# Reshaping a nanobody against a SnoaL-like domain protein

The starting design was a nanobody modelled against a SnoaL-like domain-containing protein from Actinomycetes.

Target sequence: MPSDDDAEIRAVLLLAAFLADEGELTDYDRVYTRDATWSAGGTTQTGLEAIIAASQGRRDSGLTGAGSHNRHVTMPVSVTIDHDQAEAVSYFMFVTSTNATPQIKMFSTYRDKLRRTENGWRITERVNRPG

Starting nanobody: QVQLQESGGGLVQPGGSLRLSCTASESISGAFQLGWYRQISGKERELVARIEDEDILIDYSDSVKGRFTITRDNTKNTVYLQMNSLKRGDTAVYYCNAIKSVRGNFEIIWGQGTQVTVSS

In silico complex, binder last:
């Protein structure tokens, strides 16, 4: 019941990190709504296609992708559910050189809004802020 | 924003050598990833060589190992690619790349590319 929604939301948040790091970017529809927004550093990506394109740019640069050896180490820290909407807070570290001497390049917080869709919970708004 | 400018491309015979340079408009000491990629005509851009985390990791594609060497000189804000024993299959546009952390985001910077043509 409520614990099932909590677990599903936490799984969506972790799946988003895996997809960004080394999963198939076309699978982002499993974690984002089509109208989702993603914001960081004063820039907003609006819609699933824009979010995928930004992630593809990171793949093209070698910042992410299975061969990059770089990872988002993500920890969902709170989930608050109100019927078919939710808010979540996660911390993450972006870690490089994981196959050598790992280096932390970023510590940030995701503040997410989510909605229950016909296909499960999805992120509708993600804001990434340092610290 | 940092800008990258490649130079040193050109026409060379098989077996020859070239050195590519990539000069940044600002200091590169803050970049945690510096690299060279190439685009062979009709193919996707691919990694050639990459330096991560102040040389903690230096990575080469299998096709260039032993022939190419990536280095950097932070005092000149320049990344180099020494290319030896060039083959016809090395013909491509070569792009310099840098990645740094800026205000809770990553700044990904590409150069405009320089053509390398290996032909007799």
């Amino acid at each position: 019941m409520p614990s099932d929604d909590d677990a599903e939301i936490r799984a969506v948040l972790l799946l988003a990190a895996f997809l960004a790091d080394e999963g198939e970017l076309t699978d982002y529809d499993r974690v984002y709504t089509r109208d989702a927004t993603w914001s960081a550093g004063g820039t907003t990506q609006t819609g699933l296609e824009a979010i995928i394109a930004a992630s593809q740019g990171r793949r093209d640069s070698g910042l992410t992708g299975a061969g990059s050896h770089n990872r988002h180490v993500t920890m969902p820290v709170s989930v608050t559910i109100d019927h078919d909407q939710a808010e979540a807070v996660s911390y993450f570290m972006f870690v490089t050189s994981t196959n050598a001497t790992p280096q932390i390049k970023m510590f940030s917080t995701y503040r997410d809004k989510l909605r229950r869709t016909e296909n499960g919970w999805r992120i509708t708004e993600r804001v990434n802020r340092p610290g | 924003q940092v800008q990258l400018q490649e130079s040193g491309g050109g026409l060379v015979q098989p077996g020859g050598s070239l050195r590519l340079s990539c000069t940044a408009s600002e200091s590169i000491s803050g970049a945690f990833q510096l690299g060279w990629y190439r685009q062979i005509s009709g193919k996707e851009r691919e990694l050639v060589a990459r330096i991560e985390d102040e040389d903690i990791l230096i990575d080469y594609s299998d096709s260039v190992k032993g022939r190419f060497t990536i280095t950097r000189d932070n005092t000149k804000n320049t990344v180099y690619l020494q290319m030896n024993s060039l083959k016809r299959g090395d013909t491509a546009v070569y792009y310099c790349n840098a990645i740094k952390s800026v205000r809770g985001n990553f700044e990904i910077i590409w150069g405009q590319g320089t053509q390398v043509t290996v032909s007799s």

Numbering is sequential along each chain and follows no antibody scheme. Every structure and outcome here was computed, and none was measured at the bench.

The nanobody sat across a helix, the loop following it and the neighbouring strands. Its Ile99, Ile108 and Trp110 gathered around the target's helical Ser61, while its Phe32 and Phe106 bridged the target's Leu63 and the strands. In CDR2, Asp53 made a salt bridge to the target's Lys105, and Ile56 rested against the target's Thr101 and Gln103. Each variant was built on the incumbent, the best design up to that point, and compared with it.

## 1. K100R

Applied to the starting design, K100R was predicted to be binding-neutral. Neither lysine nor arginine at this CDR3 position held any lasting contact with the target, so the exchange of positive charges probably had little to act on. The binder's Arg50 lost its hydrogen bond to the target's Gly62 backbone at no evident cost. Lys100 stayed.

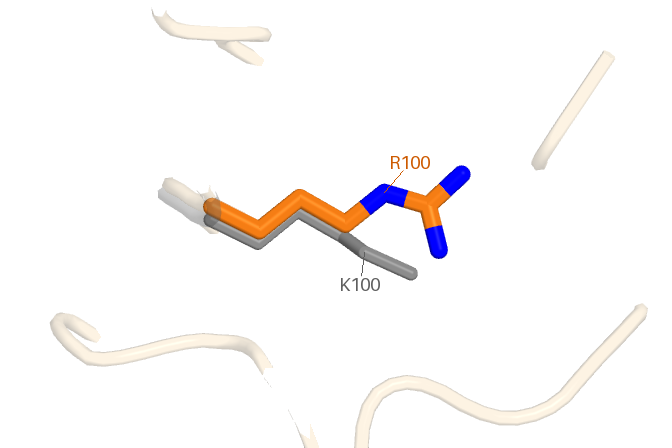
K100R, with no target residue near enough to draw; close-ups show old side chains in gray, new ones in orange and target residues in blue. These views use one predicted model apiece and draw its polar contacts as dashes; the discussion ignores those that don't recur across predictions.

## 2. E52V

The E52V variant was set against the incumbent, and its predicted binding was inferior. Glu52, in CDR2, had brushed the target's Ser68, Asn70, Thr96 and Ser97, whereas valine reached only Ser97. The binder's Ser101 also lost its hydrogen bond to the target's Lys105 backbone. Such faint local contacts explain little, and the variant was dropped.

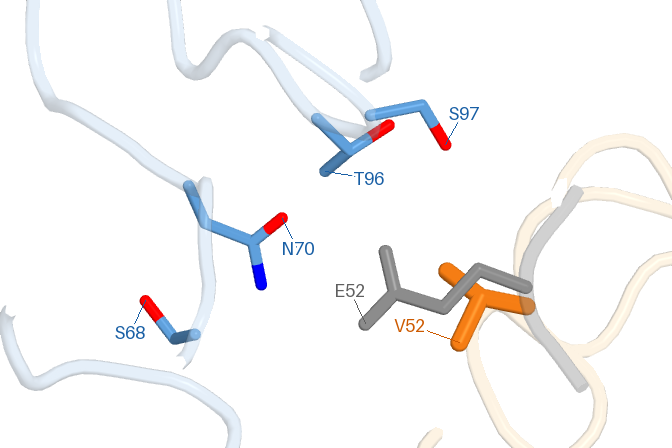
E52V beside the target's Ser68, Asn70, Thr96 and Ser97.

## 3. N97L+I99F

With N97L+I99F, predicted affinity fell steeply. The complex could no longer be modelled reliably. In CDR3, Asn97 had grazed the target's Ser61, and Ile99 had fitted against Ser61 and Leu63. A phenyl ring may be too bulky there, though either substitution could be responsible. Neither was kept.

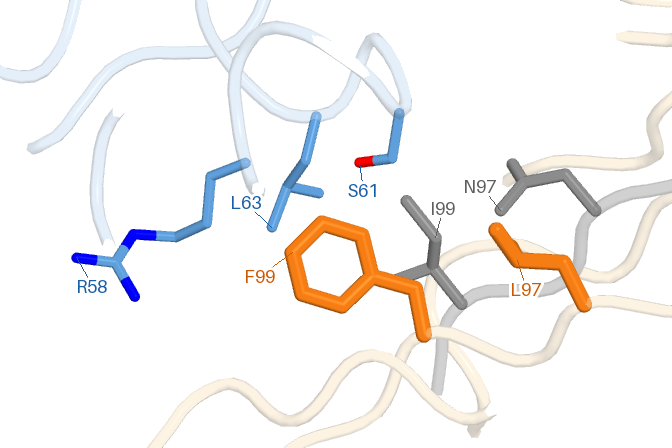
N97L+I99F with the target's Arg58, Ser61 and Leu63.

## 4. D53Y

Computed binding after D53Y was far worse than the incumbent's, and no dependable binding mode emerged. Besides its salt bridge to the target's Lys105, Asp53 had hydrogen-bonded to Thr96 and Ser97 and lain against Gln103. Tyrosine removes the charge and adds a large ring where a compact carboxylate had fitted, which plausibly explains the loss. Asp53 remained.

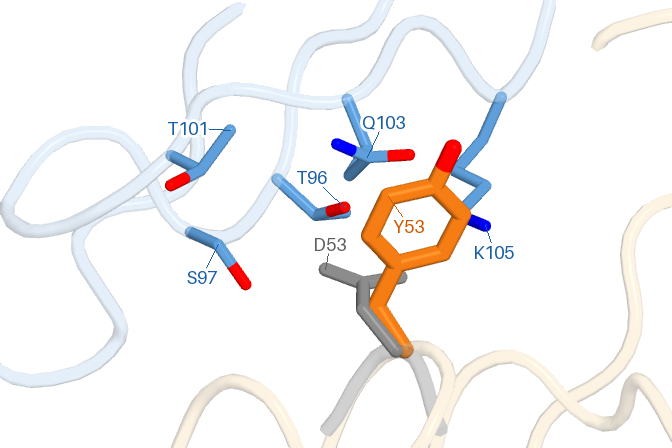
D53Y laid onto the earlier design's pose, with the target's Thr96, Ser97, Thr101, Gln103 and Lys105.

## 5. L57R+S101T

Applied to the incumbent, L57R+S101T favored binding in the prediction. Leu57, in CDR2, had only skimmed the target's Ser97 and Asn99. Arginine, long and rich in hydrogen-bond donors, reached the target's Ser68 backbone and leaned on His69.

In CDR3, Thr101 gave up serine's bond to the target's Lys105 backbone, keeping light contact with Lys105 and Met106. The binder's Arg50 also let go of the target's Gly62. The new CDR2 contacts may have helped, but the substitutions were not separated. Both were carried forward.

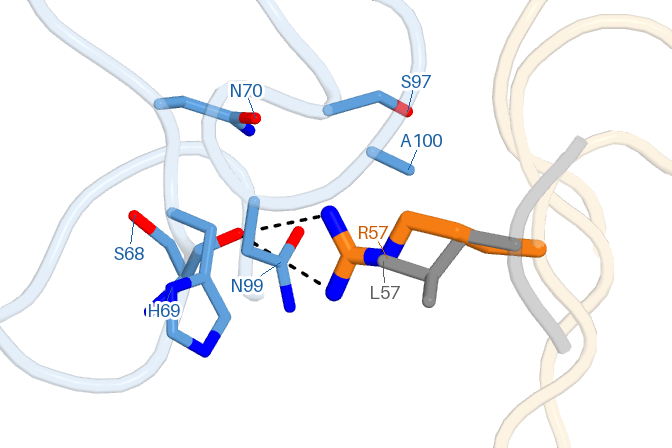
L57R with the target's Ser68, His69, Asn70, Ser97, Asn99 and Ala100.

## 6. D53S+R57Y

The D53S+R57Y variant proved inferior to the incumbent in modelled binding. Ser53 remained near aspartate's partners but lost the hydrogen bonds and salt bridge. Tyr57 left the target's Ser68 and His69 to bond with Asn99 and lie against it and Ala100. The binder's Arg50 gained bonds to the target's Gly67 and Ser68 backbone. Losing the carboxylate is a plausible cause, consistent with D53Y, but is not isolated here. The pair was discarded.

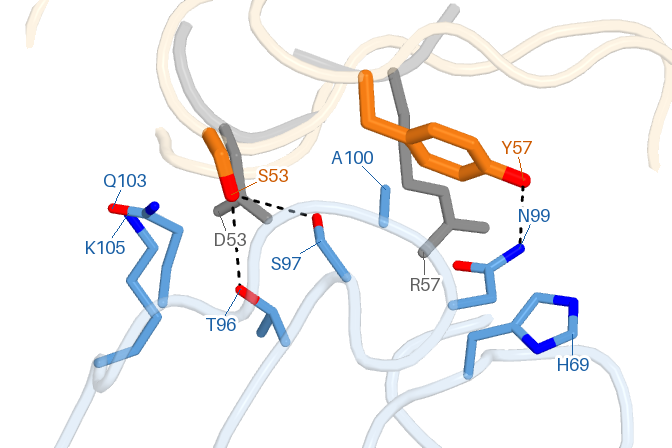
D53S+R57Y among the target's His69, Thr96, Ser97, Asn99, Ala100, Gln103 and Lys105.

## 7. Q33I+E52V

When the binder was modified by Q33I+E52V, its predicted affinity rose. In CDR1, glutamine's hydrogen bond to the target's Ser61 backbone gave way to a nonpolar contact between Ile33 and the target's Leu63. Val52, like glutamate, stayed marginal. The binder's Tyr37 and Arg50 gained bonds to the target's Gly62 backbone, and Arg50 to that of Ser68, while the binder's Arg57 slipped off His69.

E52V alone had been unfavorable, which hints at a role for Ile33, but the background had changed and Q33I was never tried alone. This variant became the incumbent.

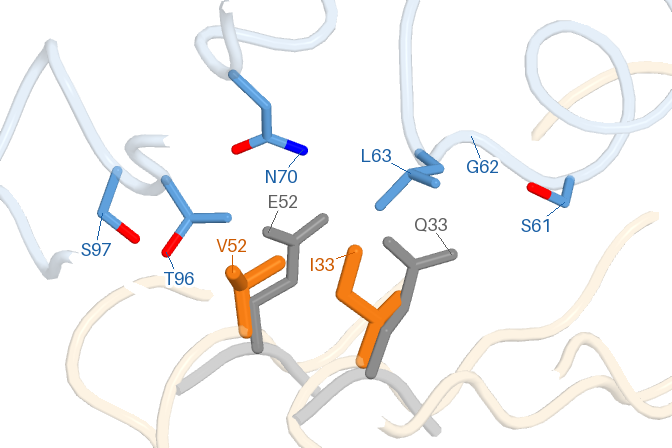
Q33I+E52V with the target's Ser61, Gly62, Leu63, Asn70, Thr96 and Ser97.

## 8. F32V+N97I

Predicted binding after F32V+N97I was on par with the incumbent's. Phe32, in CDR1, had spanned the target's Leu63, Thr96 and Lys105, and valine retained only Lys105. Asn97, by now hydrogen-bonded to the target's Ser61 backbone, became an isoleucine resting on that serine.

The binder's Asp53 drew closer to the target's Lys105, but Ile33 lost the target's Leu63, and Tyr37 and Arg50 lost its Gly62. The contacts do not explain why this cost so little. The incumbent stood.

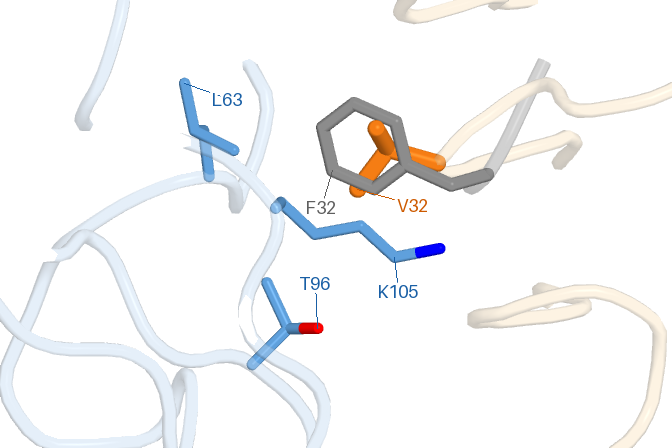
F32V against the target's Leu63, Thr96 and Lys105.

## 9. N97D+G104I

Applied to the incumbent, N97D+G104I was predicted to disfavor binding strongly. Asp97 lost the bond to the target's Ser61 backbone, perhaps because a carboxylate cannot donate as an amide does. In CDR3, Gly104 had hovered by the target's Met106, Ser108, Asn128 and Pro130, and isoleucine pressed against Ala40, Gly41 and Pro130.

Meanwhile the binder's Ile33, Tyr37 and Ile99 lost their contacts with the target's Leu63, Gly62 and Ser61, respectively. Either substitution could have unsettled that central patch, and both were dropped.

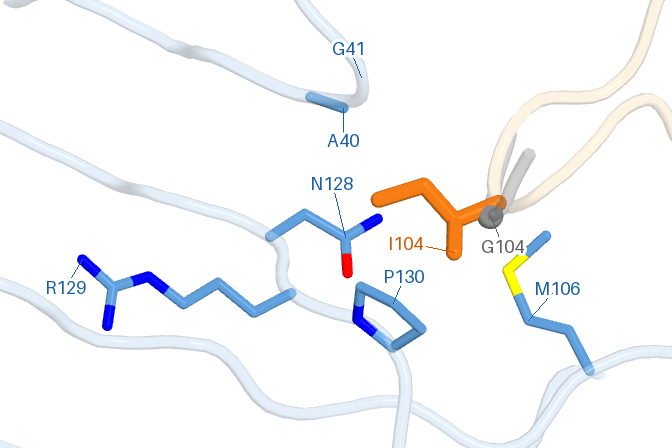
G104I near the target's Ala40, Gly41, Met106, Asn128, Arg129 and Pro130.

## 10. F32M+N97R

Set against the incumbent, the F32M+N97R variant was far inferior in computed binding. Its placement on the target was too uncertain to read contacts from. Methionine replaced the rigid ring beside the target's Leu63 with a flexible chain, and arginine brought length and charge next to the target's Ser61. The earlier tolerance of Val32 and Ile97 casts some suspicion on arginine, without proving it. Neither was retained.

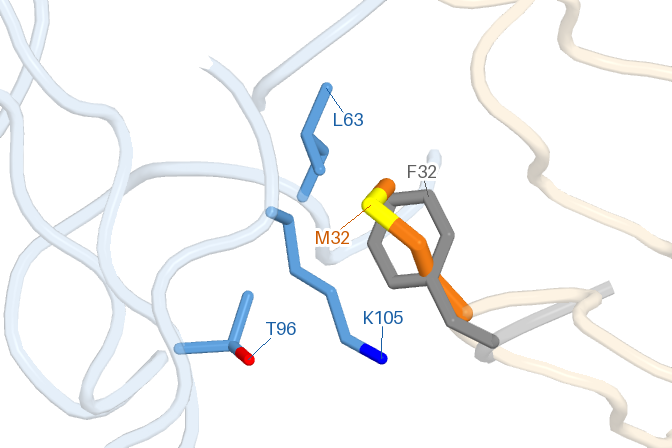
F32M beside the target's Leu63, Thr96 and Lys105.

## 11. F32Y+F106S

Modifying the binder by F32Y+F106S sent its predicted affinity sharply down, leaving no trustworthy model of the complex. Phe106, in CDR3, had nestled among the target's Leu63, Phe94 and Met106, a greasy patch that a small polar serine is ill suited to cover. Tyr32 added a hydroxyl near the same leucine and may have contributed. Both phenylalanines stayed.

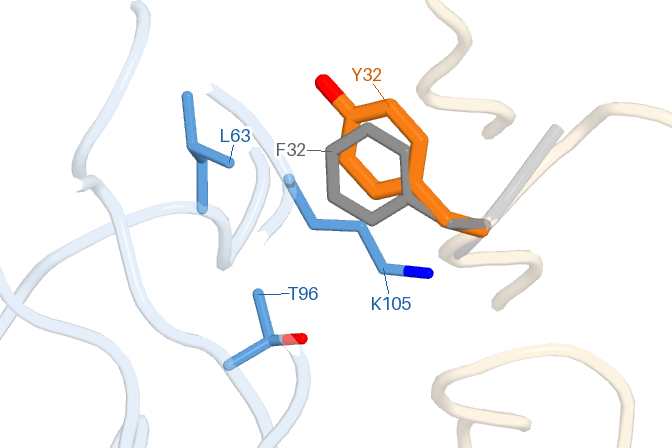
F32Y laid onto the earlier design's pose, with the target's Leu63, Thr96 and Lys105.

## 12. R57S+I108L

After R57S+I108L, modelled binding was level with the incumbent's. Arg57 had been hydrogen-bonding to the target's Ser68 backbone, Asn70 and Ser97, whereas serine merely grazed Ser97, Asn99 and Ala100. In CDR3, Leu108 preserved isoleucine's contacts with the target's Arg58 and Ser61, and the binder's Arg50 settled against the target's Ser68. Arginine's bonds were apparently dispensable here, or their loss was offset. The incumbent was unchanged.

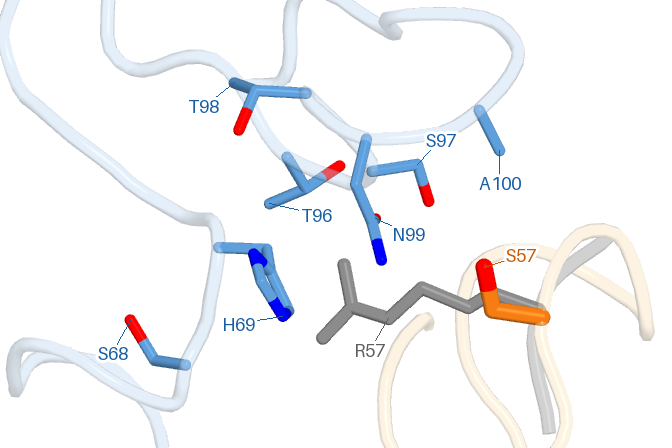
R57S with the target's Ser68, His69 and the stretch from Thr96 to Ala100.

## 13. D55G

Applied to the incumbent, D55G was predicted to favor binding. Neither residue at this CDR2 position engaged the target consistently. The binder's Arg50 moved its backbone bonds from the target's Gly62 and Ser68 to Gly67, and the binder's Arg57 released the target's Asn70. These shifts do not account for the gain. Glycine may ease the loop's turn or relieve crowding of negative charge near the binder's Asp53, but both ideas are conjecture. D55G was carried forward.

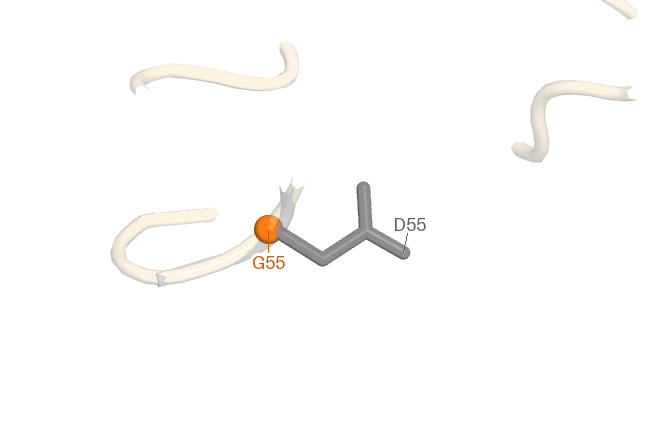
D55G, with no target residue close enough to be drawn.

## 14. I99F+F106D

The I99F+F106D variant showed far poorer predicted binding than the incumbent. Ile99 and Phe106 had both touched the target's Leu63, and neither replacement kept a persistent contact with the target. A charge is costly to bury against the target's Phe94 and Met106, and Phe99 had also appeared in the unfavorable third variant, so both substitutions are suspect. They were discarded.

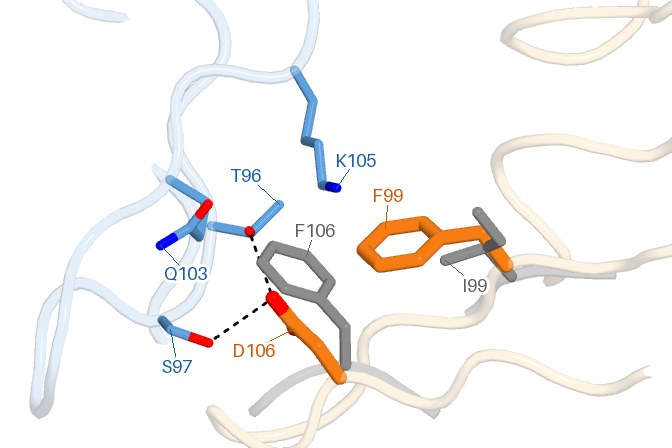
I99F+F106D, with the old binder laid onto the new pose and the target's Thr96, Ser97, Gln103 and Lys105 drawn.

## 15. F106L+I108F

With F106L+I108F, the binder's computed affinity fell a long way. Leu106 still met the target's Leu63 and Met106 but no longer reached Phe94. Phe108 kept the target's Arg58 and Ser61 and extended to Leu63. Both positions remained hydrophobic, so shape probably mattered, whether through the lost aromatic contact or crowding by the new ring. The incumbent was retained.

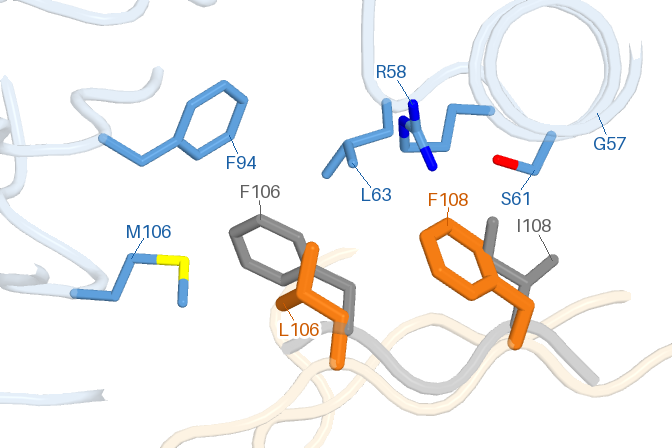
F106L+I108F with the target's Gly57, Arg58, Ser61, Leu63, Phe94 and Met106.

## 16. F32H

Binding after F32H was predicted to be worse than the incumbent's. Histidine lay against the target's Lys105 and hydrogen-bonded to it, but lost Leu63 and Thr96. Valine had shed the same contacts, alongside N97I, without a net penalty, so the ring's polarity may matter more than the missing contacts. Phe32 was kept.

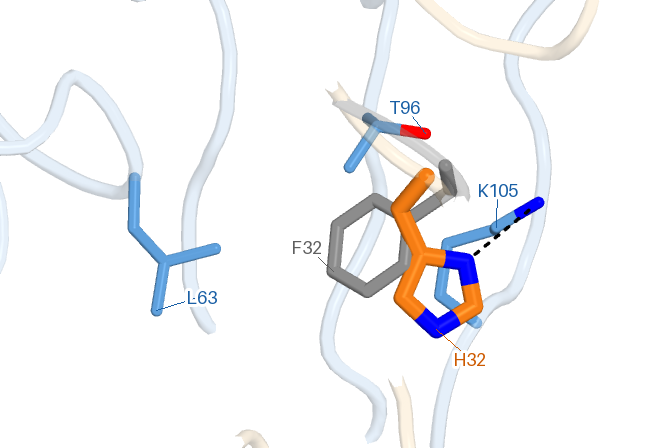
F32H with the target's Leu63, Thr96 and Lys105.

## 17. I33V+N97S

Applied to the incumbent, I33V+N97S heavily disfavored binding in the model. Ile33 had touched the target's Leu63, and Asn97 had bonded to its Ser61 backbone. Neither shorter replacement held on to the target. Reach seems to matter here, though the separate contributions are unknown, and the pair was dropped.

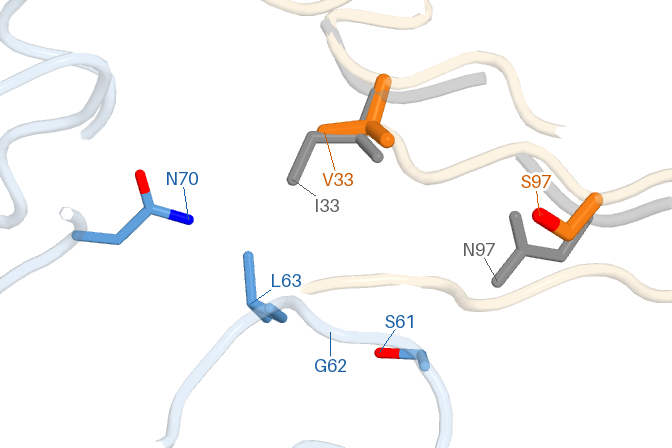
I33V+N97S near the target's Ser61, Gly62, Leu63 and Asn70.

## 18. F106Y+I108K

The F106Y+I108K variant was far inferior to the incumbent in predicted binding, and it docked differently. Tyr106 left the hydrophobic patch for the target's Ala53, Gln56, Gly57 and Asp60, hydrogen-bonding to the last. Lys108 lost the target's Arg58 and Ser61 and only brushed Asp60. A hydroxyl may suit the patch poorly, and lysine could be repelled by the target's Arg58. Neither was adopted.

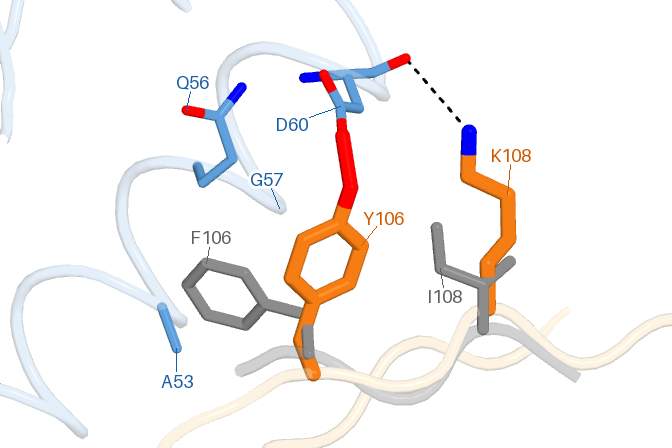
F106Y+I108K, with the old binder laid onto the new pose and the target's Ala53, Gln56, Gly57 and Asp60 drawn.

## The resulting design

The best design overall was variant 13, carrying Q33I+E52V+D55G+L57R+S101T. Its predicted binding was far better than that of the starting nanobody, and its interface was modelled with confidence.

Final nanobody: QVQLQESGGGLVQPGGSLRLSCTASESISGAFILGWYRQISGKERELVARIVDEGIRIDYSDSVKGRFTITRDNTKNTVYLQMNSLKRGDTAVYYCNAIKTVRGNFEIIWGQGTQVTVSS

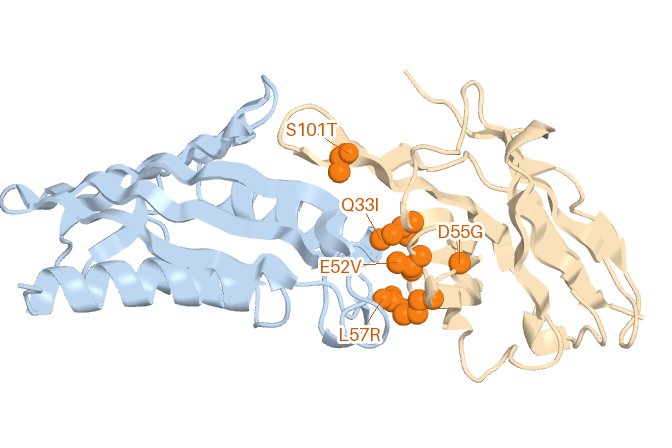
The whole final complex, with the target in pale blue, the binder in pale orange and side chains that differ from the start as orange spheres.

## What this target wants from a binder

The predictions favor a well-fitted nonpolar cover over the target's Leu63, supplied by the binder's Phe32, Ile33, Ile99 and Phe106, with the last reaching the target's Phe94 and Met106. Binder position 108 suits isoleucine or leucine against the target's Arg58 and Ser61, with framework Trp110 alongside.

They also favor a compact acid at binder position 53, facing the target's Lys105, Thr96 and Ser97. The binder's Tyr37, Arg50, Arg57 and Asn97 provide hydrogen bonds to the target's backbone, although some of these shifted or vanished without penalty. Glycine is preferred to aspartate at binder position 55, despite making no direct contact.

On the binder, the predictions argue against tyrosine at 53 and histidine at 32. Paired substitutions also warn, less conclusively, against losing the charge at 53, replacing Phe106, shortening Ile33 and Asn97 together, or introducing a ring at 99, bulk at 104, a charge at 97, or a ring or positive charge at 108.